Researcher: The target is an internalin from a Porticoccaceae bacterium, possibly just one domain of it: MKLFTIGLTFLFLIGCERYQVTINERQIYAPEQLFTDYQIPDPGLNSCIKQAILDRSIKRAEGLRSINCSYAGISNLDGLKRFTGLTTINLANNNLTDIKALMFFGQLSRLDLSGNESVPCTDIEALRELLPSELVAPENCL

The starting design is a 66-residue minibinder: QIIIFPHFVAEVDDIVRGMPRRERREVLERLQRDLEEADRDPGISEEERRAVRFAKLWVKKELEEL

Computed backbone of the complex, before any changes:
């Protein structure tokens, strides 16, 4: 901090941690940027993913490991494959019919599809045989 | 011969999505045969076999839509 001058005192007594910082100098508050390099056409899924990235301070796509996107009016999963680190996905109570995008996630440990009554039950059964983990199926496929 | 990773299907999807329907079918049918051969290989681990079976399911669904 160069000399300021004039009648200024250091008002930044608190900046000795992670406060601002102006901070004098400037320097050291350049936090990493959140991950934004993705495109999700479905508005409900896009809002859910954006919020999850914010809430967990995700900086890289593979850092997002879990999402809860229930009751979001989701009908299209395009773009979800960008998040290759997902192991837990809650999509309960949406409007899904095509779940091919979930086949990108062979490492899922938990998948909730309850309340998606238009998914073909044959697709649900195929996923159930492949997931060694917990699958919550739509009630009409029980 | 074919190497299967958790992200393999996502990368294949990116490649074939831009192909004309006929070319995409040909690629997927060849991939399906390779995956069926891999699924019969007793030498792959259970994790590898699960990844192969996920890829087989995805290819099957893609072919059904063409």
């Amino acid at each position: 901090m160069k000399l300021f001058t004039i009648g200024l005192t250091f008002l930044f007594l608190i900046g000795c941690e992670r406060y601002q910082v102006t901070i004098n100098e400037r320097q050291i508050y350049a936090p990493e940027q959140l991950f934004t390099d993705y495109q999700i056409p479905d508005p409900g899924l896009n809002s859910c993913i954006k919020q999850a990235i914010l809430d967990r301070s995700i900086k890289r796509a593979e850092g997002l490991r879990s999402i809860n996107c229930s009751y979001a009016g989701i009908s299209n999963l395009d773009g979800l494959k960008r998040f290759t680190g997902l192991t837990t996905i809650n999509l309960a109570n949406n409007n899904l019919t095509d779940i091919k995008a979930l086949m990108f996630f062979g490492q899922l440990s938990r998948l909730d599809l309850s309340g998606n009554e238009s998914v073909p039950c044959t697709d649900i059964e195929a996923l159930r045989e492949l997931l060694p983990s917990e699958l919550v199926a739509p009630e009409n496929c029980l | 011969q074919i190497i299967i990773f958790p992200h393999f299907v996502a990368e294949v999807d990116d490649i074939v999505r831009g192909m004309p329907r006929r070319e995409r079918r040909e690629v997927l049918e060849r991939l399906q045969r390779d995956l069926e051969e891999a699924d019969r290989d007793p030498g792959i681990s259970e994790e590898e076999r699960r990844a192969v079976r996920f890829a087989k399911l995805w290819v099957k669904k893609e072919l059904e839509e063409l």

How does it sit on the target?

Modeller: It has no placement we can trust, so there are no contacts to describe. Every structure and outcome here comes from computation, and none is measured in an experiment.

Researcher: The first round changes the binder's Arg50 to Ala and Leu57 to Ile, both in the third helix. Does that cost us any predicted binding?

Modeller: Yes, predicted binding drops. One change removes a long, positive side chain, and the other puts a branch beside the backbone, which helices tend to dislike. Neither design docks reliably, so contacts cannot explain the drop. We keep the starting design.

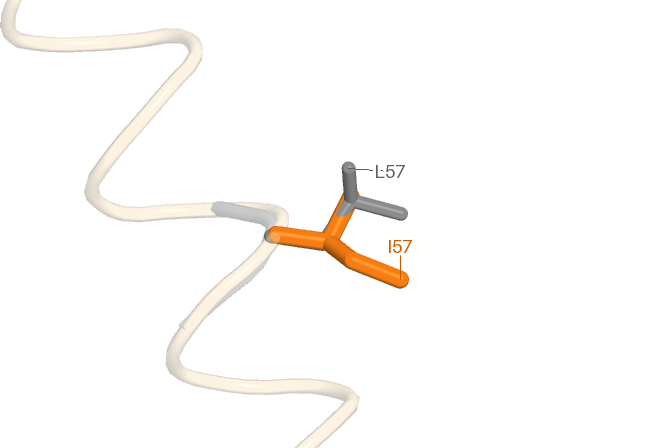
Leu57 to Ile, with the old binder laid onto the new pose and no target residue near enough to draw; close-ups show old side chains gray, new ones orange and target residues blue. Only one of the repeated predictions is pictured each time, with dashes for its possible hydrogen bonds; the text follows the consensus of the predictions, so the two can differ.

Researcher: If Asp14 to Glu in the first helix and Lys61 to Pro in the third were made, would binding suffer?

Modeller: Yes, it is predicted to suffer. Glutamate keeps the charge, while proline can disrupt a helix. But the placement is still uncertain, and the changes cannot be judged separately. Both are dropped.

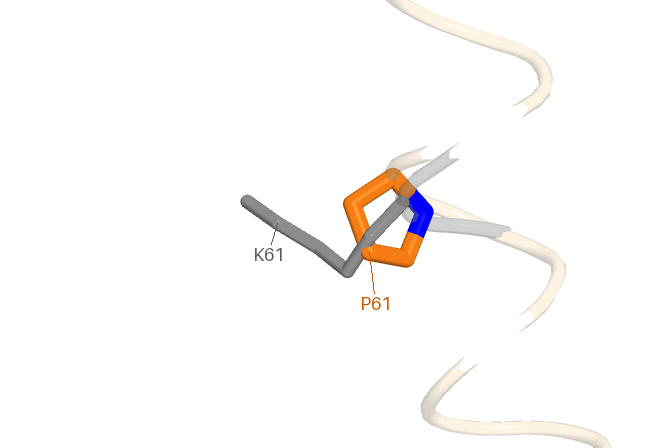
Lys61 to Pro, with the old binder laid onto the new pose and no target residue near enough to draw.

Researcher: Assess whether Arg50 to His, on its own, is likely to gain or lose affinity.

Modeller: Likely to gain a great deal. The binder now settles into a defined pose, with His50 hydrogen bonding to the backbone of Leu108 in a target loop. A compact ring with polar nitrogens may suit that spot better than a long, flexible arginine, and the alanine tried earlier has no such bond to offer. This becomes the working design.

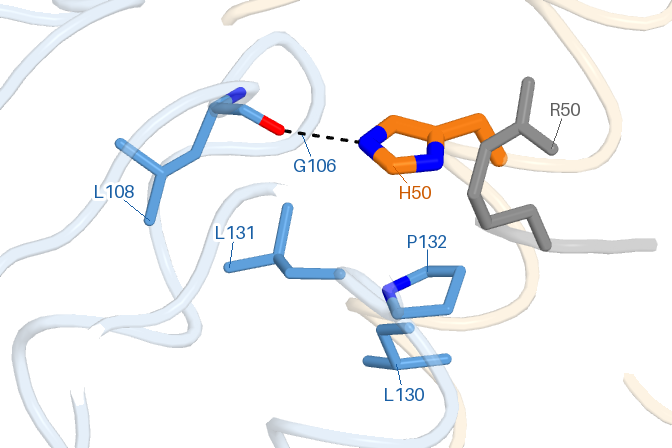
Arg50 to His, beside the target's Gly106, Leu108, Leu130, Leu131 and Pro132.

Researcher: Does Glu65 to Trp, at the end of the third helix, cost us anything?

Modeller: Yes, a large loss of binding is predicted. Glu65 lies against the target's Lys100 and forms a salt bridge with it, despite the like charge of the target's Asp98 nearby. Tryptophan removes both repulsion and attraction, and the pose becomes unreliable. I infer that the bridge outweighs the repulsion, and Glu65 stays.

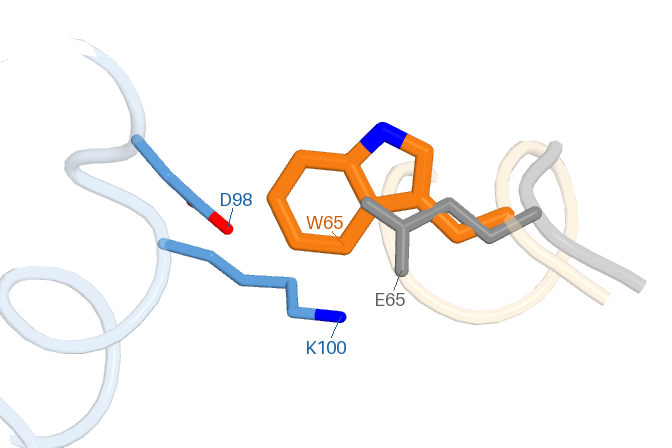
Glu65 to Trp, laid onto the earlier pose near the target's Asp98 and Lys100.

Researcher: If Glu47 to Ala were made, early in the same helix, would binding suffer?

Modeller: Yes, badly, according to the prediction. Glu47 has no consistent contact with the target, yet with alanine the binder no longer docks convincingly. The contacts do not explain this. We keep the glutamate.

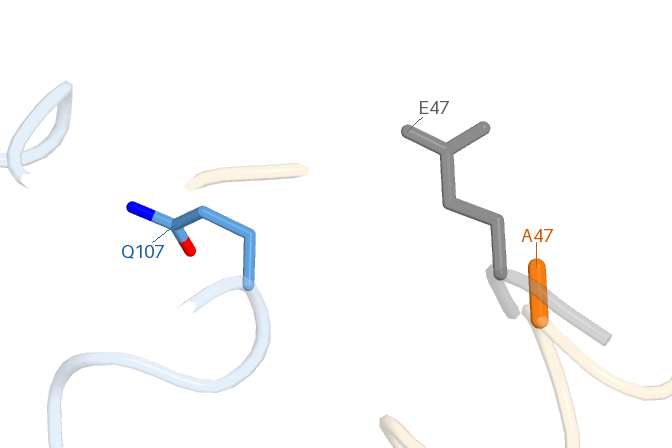
Glu47 to Ala, shown with the target's Gln107.

Researcher: Is Glu65 to Phe likely to gain or lose affinity?

Modeller: Likely to lose a lot. Like tryptophan, phenylalanine cannot form the salt bridge to the target's Lys100, and again no dependable pose remains. Two aromatic rings with the same result suggest that this position needs charge more than a greasy surface. The change is discarded.

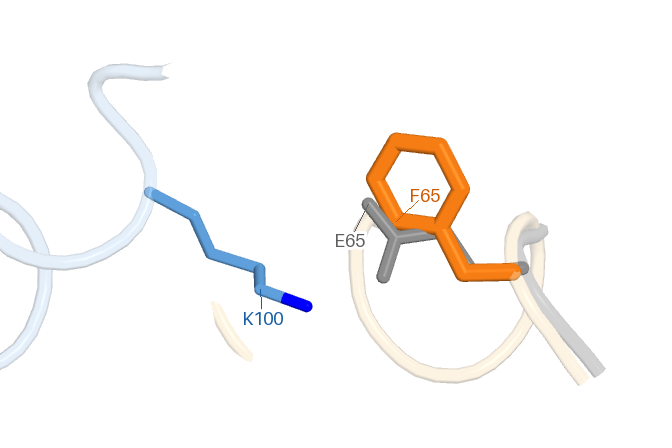
Glu65 to Phe, laid onto the earlier pose beside the target's Lys100.

Researcher: Does Phe54 to Leu, in the middle of the third helix, cost any binding?

Modeller: Yes, predicted binding falls sharply. Phe54 nestles among the target's Met103, Gly106, Leu108, Leu130 and Leu131, a largely hydrophobic patch. With leucine, the binder's placement is in doubt. Leucine is hydrophobic too, but probably too small to span the patch as the flat ring does. Phe54 stays.

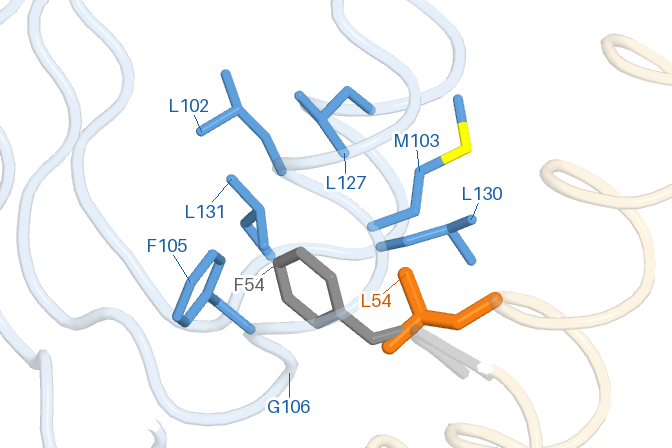
Phe54 to Leu, among target residues including Met103, Gly106, Leu130 and Leu131.

Researcher: If Ala51 to Asp were made, a turn earlier, would binding suffer?

Modeller: Yes, it is expected to suffer greatly. Ala51 rests on the target's Gly106, and the aspartate variant finds no clear position. Glycine has no side chain, so a helix can approach it closely. A larger, charged group would plausibly crowd that gap and have to shed water to enter it. We keep alanine.

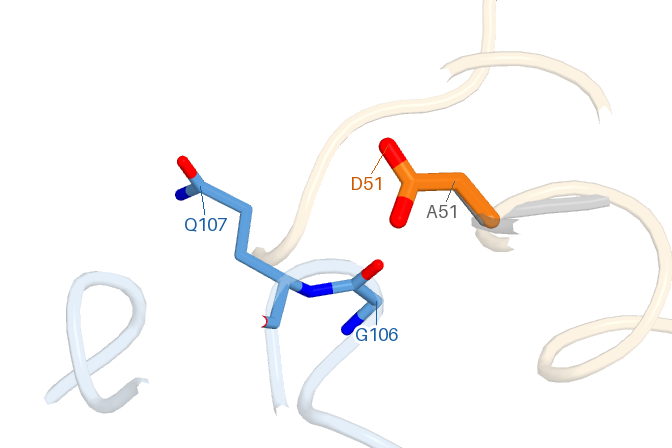
Ala51 to Asp, laid onto the earlier pose near the target's Gly106 and Gln107.

Researcher: Assess Glu62 to Pro, further along that helix.

Modeller: It is likely to lose much of its affinity. Glu62 also leans on the target's Lys100 and forms a salt bridge with it. Proline removes the charge and lacks the backbone NH that a helix uses for hydrogen bonding. Either could account for the uncertain pose that follows, and Glu62 stays.

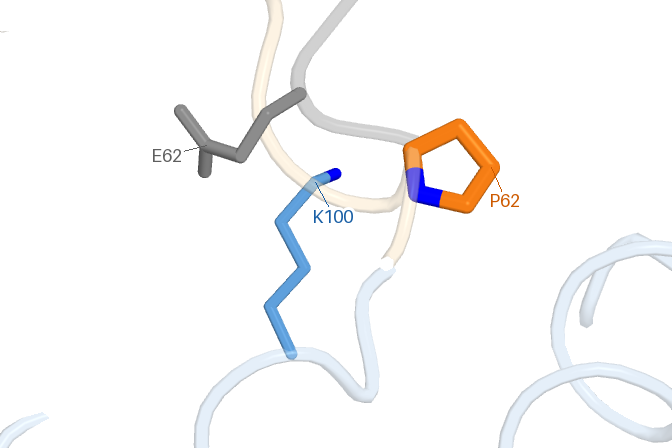
Glu62 to Pro, beside the target's Lys100.

Researcher: Do Ala10 to Phe, in the first helix, and Lys61 to Asn together cost us anything?

Modeller: Yes, the computed loss is large. Ala10 touches the target's Lys81, while Lys61 lies along the target's Lys100 and Met103 and forms a salt bridge to Asp123. The variant has no reliable placement. Phenylalanine may be too bulky, and asparagine is short and uncharged, but I cannot divide the blame. Neither is kept.

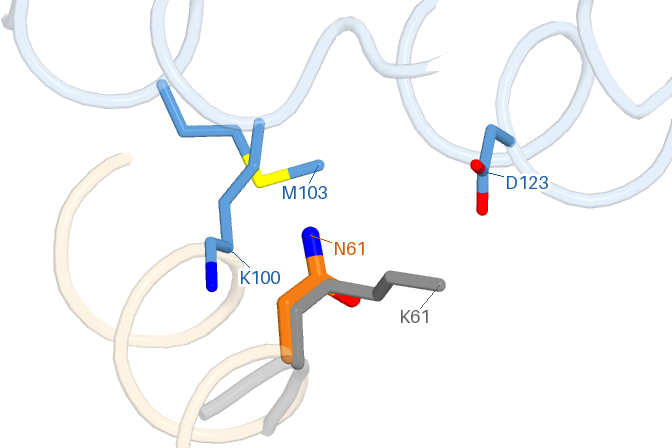
Lys61 to Asn, laid onto the earlier pose with the target's Lys100, Met103 and Asp123.

Researcher: If Val9 to Leu were made in the first helix, would binding suffer?

Modeller: No, predicted binding actually improves. Both side chains press against the target's Phe104, and the pose shifts. Leucine reaches further and is more comfortable in a helix, so it may fit the same ring better. Leu9 joins the working design.

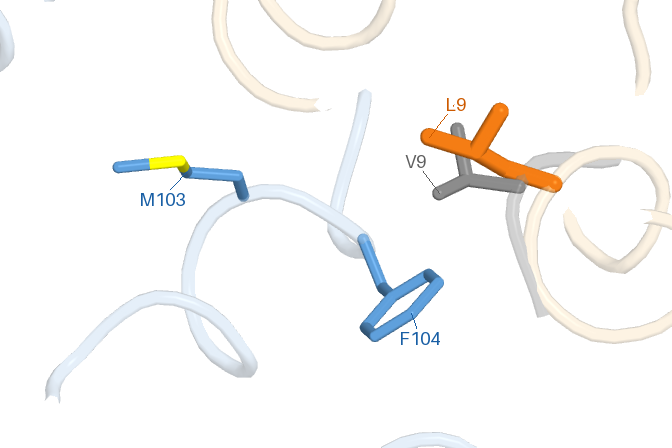
Val9 to Leu, with the old binder laid onto the new pose, near the target's Met103 and Phe104.

Researcher: Are Asp14 to Gly and Arg30 to Ile, the latter in the second helix, likely to gain or lose affinity?

Modeller: Likely to lose it. Asp14 forms a salt bridge with the target's Lys81, which glycine cannot replace. The binder moves, and its Ala10 also loses touch with Lys81. Position 30 has no lasting target contact either way. That points toward the lost aspartate, without isolating it. Both changes are dropped.

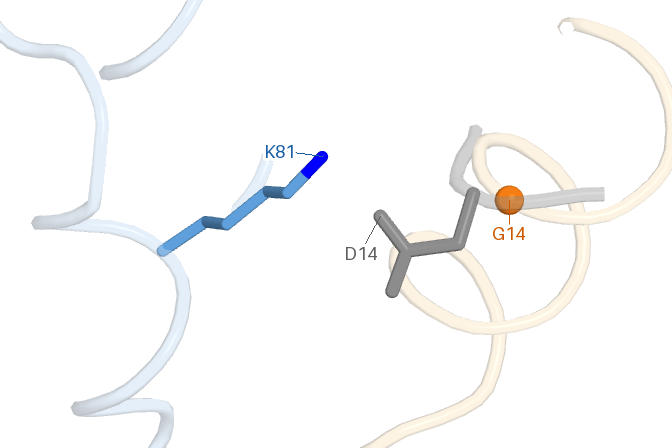
Asp14 to Gly, shown with the target's Lys81.

Researcher: Do His7 to Ser and Ala10 to Pro, both early in the first helix, cost any binding?

Modeller: No, the design gains predicted binding. His7 rests on the target's Thr84, which serine only grazes. Pro10 keeps alanine's contact with the target's Lys81 and adds one with Phe104 as the pose adjusts. Proline is better tolerated near a helix's start, and its compact ring may add useful packing, though neither change is tested alone. Both enter the working design.

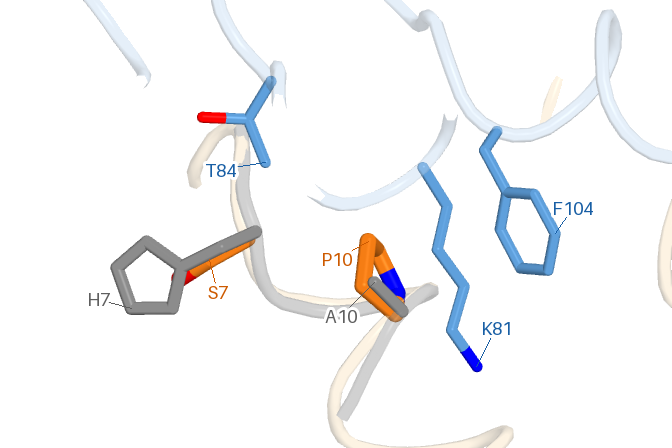
Ala10 to Pro and His7 to Ser, with the target's Lys81, Thr84 and Phe104.

Researcher: If Phe54 to Met were made, would binding suffer?

Modeller: Yes, heavily, in the prediction. Methionine still meets the target's Met103, Gly106 and Leu130, but misses Leu108 and Leu131. Elsewhere the binder's Arg53 gains contact with Leu130, and its Pro6 leaves the target's Thr84. Together with the leucine result, this suggests the patch needs the breadth of the ring. Phe54 remains.

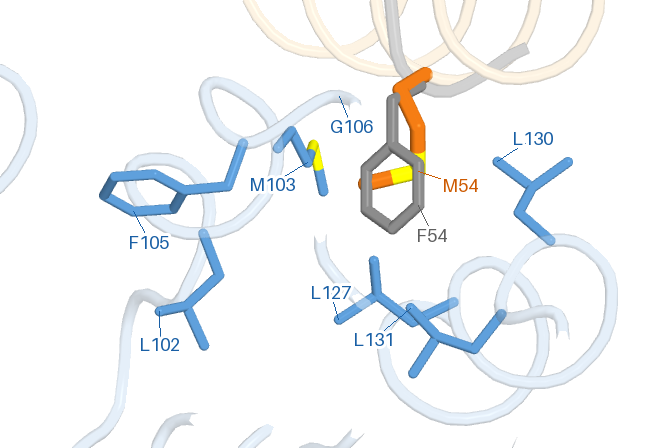
Phe54 to Met, among target residues including Met103, Gly106, Leu130 and Leu131.

Researcher: Assess Arg17 to Leu, in the first helix, together with Arg53 to Pro, in the third.

Modeller: The pair is likely to lose considerable affinity. Leu17 removes a like charge near the target's Lys81 but makes no steady contact itself. Pro53 sits against the target's Leu130, which arginine only brushes. However, the pose shifts, the binder's Pro6 leaves Thr84, and His50 swaps its backbone partner from Leu108 to Gly106. Proline may distort the helix carrying His50 and Phe54, though the changes are not separated. We keep neither.

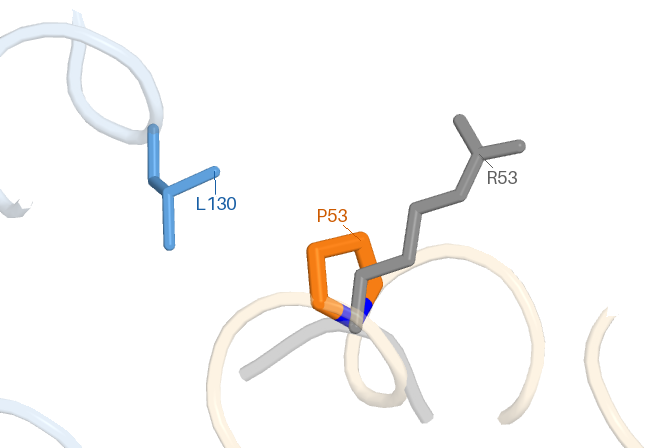
Arg53 to Pro, with the old binder laid onto the new pose, beside the target's Leu130.

Researcher: Do Ile4 to Leu, in the binder's opening loop, and Glu48 to Gln, in the third helix, cost us anything?

Modeller: No, predicted binding improves. The first rearranges a hydrophobic side chain and the second removes a negative charge. Neither position holds a consistent target contact before or after, so the interface offers no explanation. Both are carried into the working design.

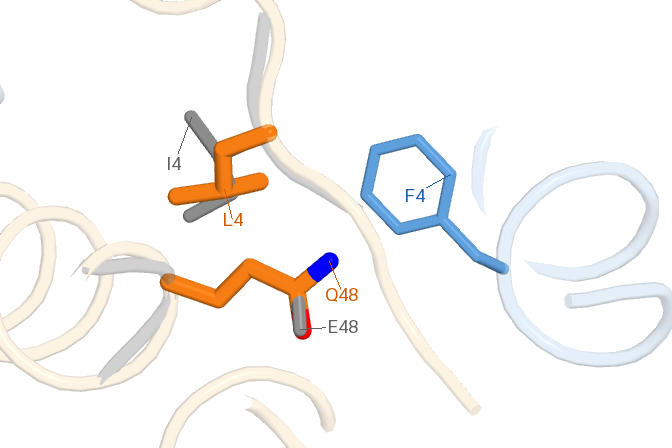
Ile4 to Leu and Glu48 to Gln, with the old binder laid onto the new pose and the target's Phe4 drawn.

Researcher: If Ile3 to Leu, in that loop, and Leu9 to Phe were made, would binding suffer?

Modeller: Yes, a steep decline is predicted. Ile3 has no regular contact with the target, while Leu9 lies against the target's Phe104, and the variant loses its defined pose. Leucine outdoes valine there, but a rigid ring may overfill the space. The change at position 3 could also contribute. Both are dropped.

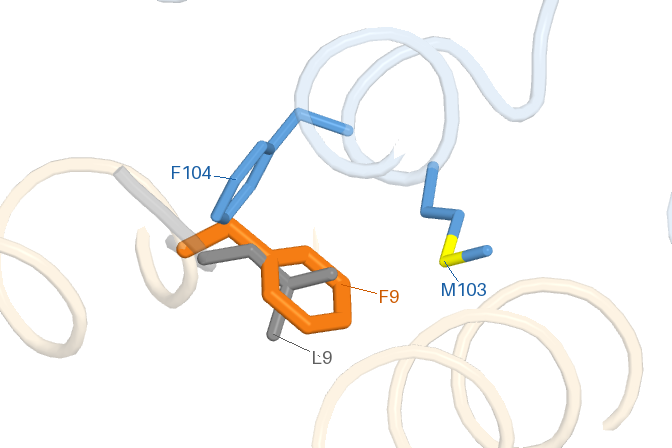
Leu9 to Phe, near the target's Met103 and Phe104.

Researcher: Which design is best overall?

Modeller: The one carrying Ile4 to Leu, His7 to Ser, Val9 to Leu, Ala10 to Pro, Glu48 to Gln and Arg50 to His. It has a confidently modelled interface and is predicted to bind far better than the start. Its sequence is: QIILFPSFLPEVDDIVRGMPRRERREVLERLQRDLEEADRDPGISEEQRHAVRFAKLWVKKELEEL

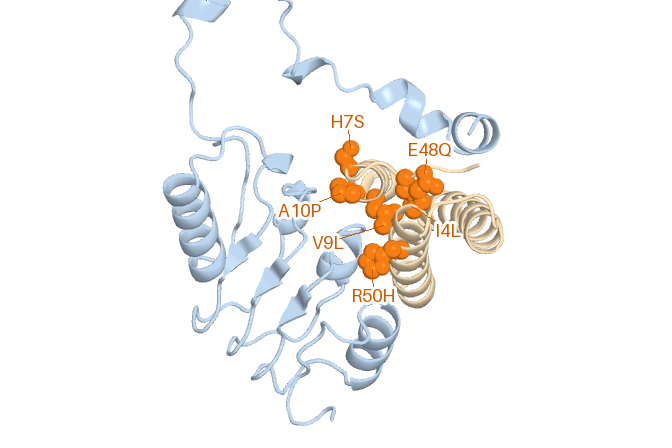
The whole final complex, with the target pale blue, the binder pale orange and side chains that differ from the start as orange spheres.

Researcher: What does this target want from a binder?

Modeller: The predictions favor a hydrophobic center bordered by matched charges. On the binder's third helix, they favor the broad ring of Phe54 over the target's Met103, Gly106, Leu108, Leu130 and Leu131, a small Ala51 against Gly106, and His50 bonding to the Leu108 backbone. The binder's Leu57 covers Met103, Ala126 and Leu130, and its Trp58 covers Lys100, Met103 and Phe104, though neither is tested alone. Further along, acidic Glu62 and Glu65 pair with the target's Lys100, and basic Lys61 with its Asp123.

On the first helix, they favor medium or compact nonpolar side chains, Leu9 and Pro10, against the target's Phe104, and acids, Asp13 and Asp14, facing its Lys81. Just before that helix, Pro6 rests on the target's Thr84.

The predictions weigh against trading salt bridges for uncharged side chains, replacing Phe54 with leucine or methionine, and putting a larger, charged group at 51. Prolines within the third helix and aromatic rings at 9 or 10 also fare poorly, though mostly alongside other changes. Even a residue without steady contacts deserves care, since the predictions strongly favor keeping Glu47.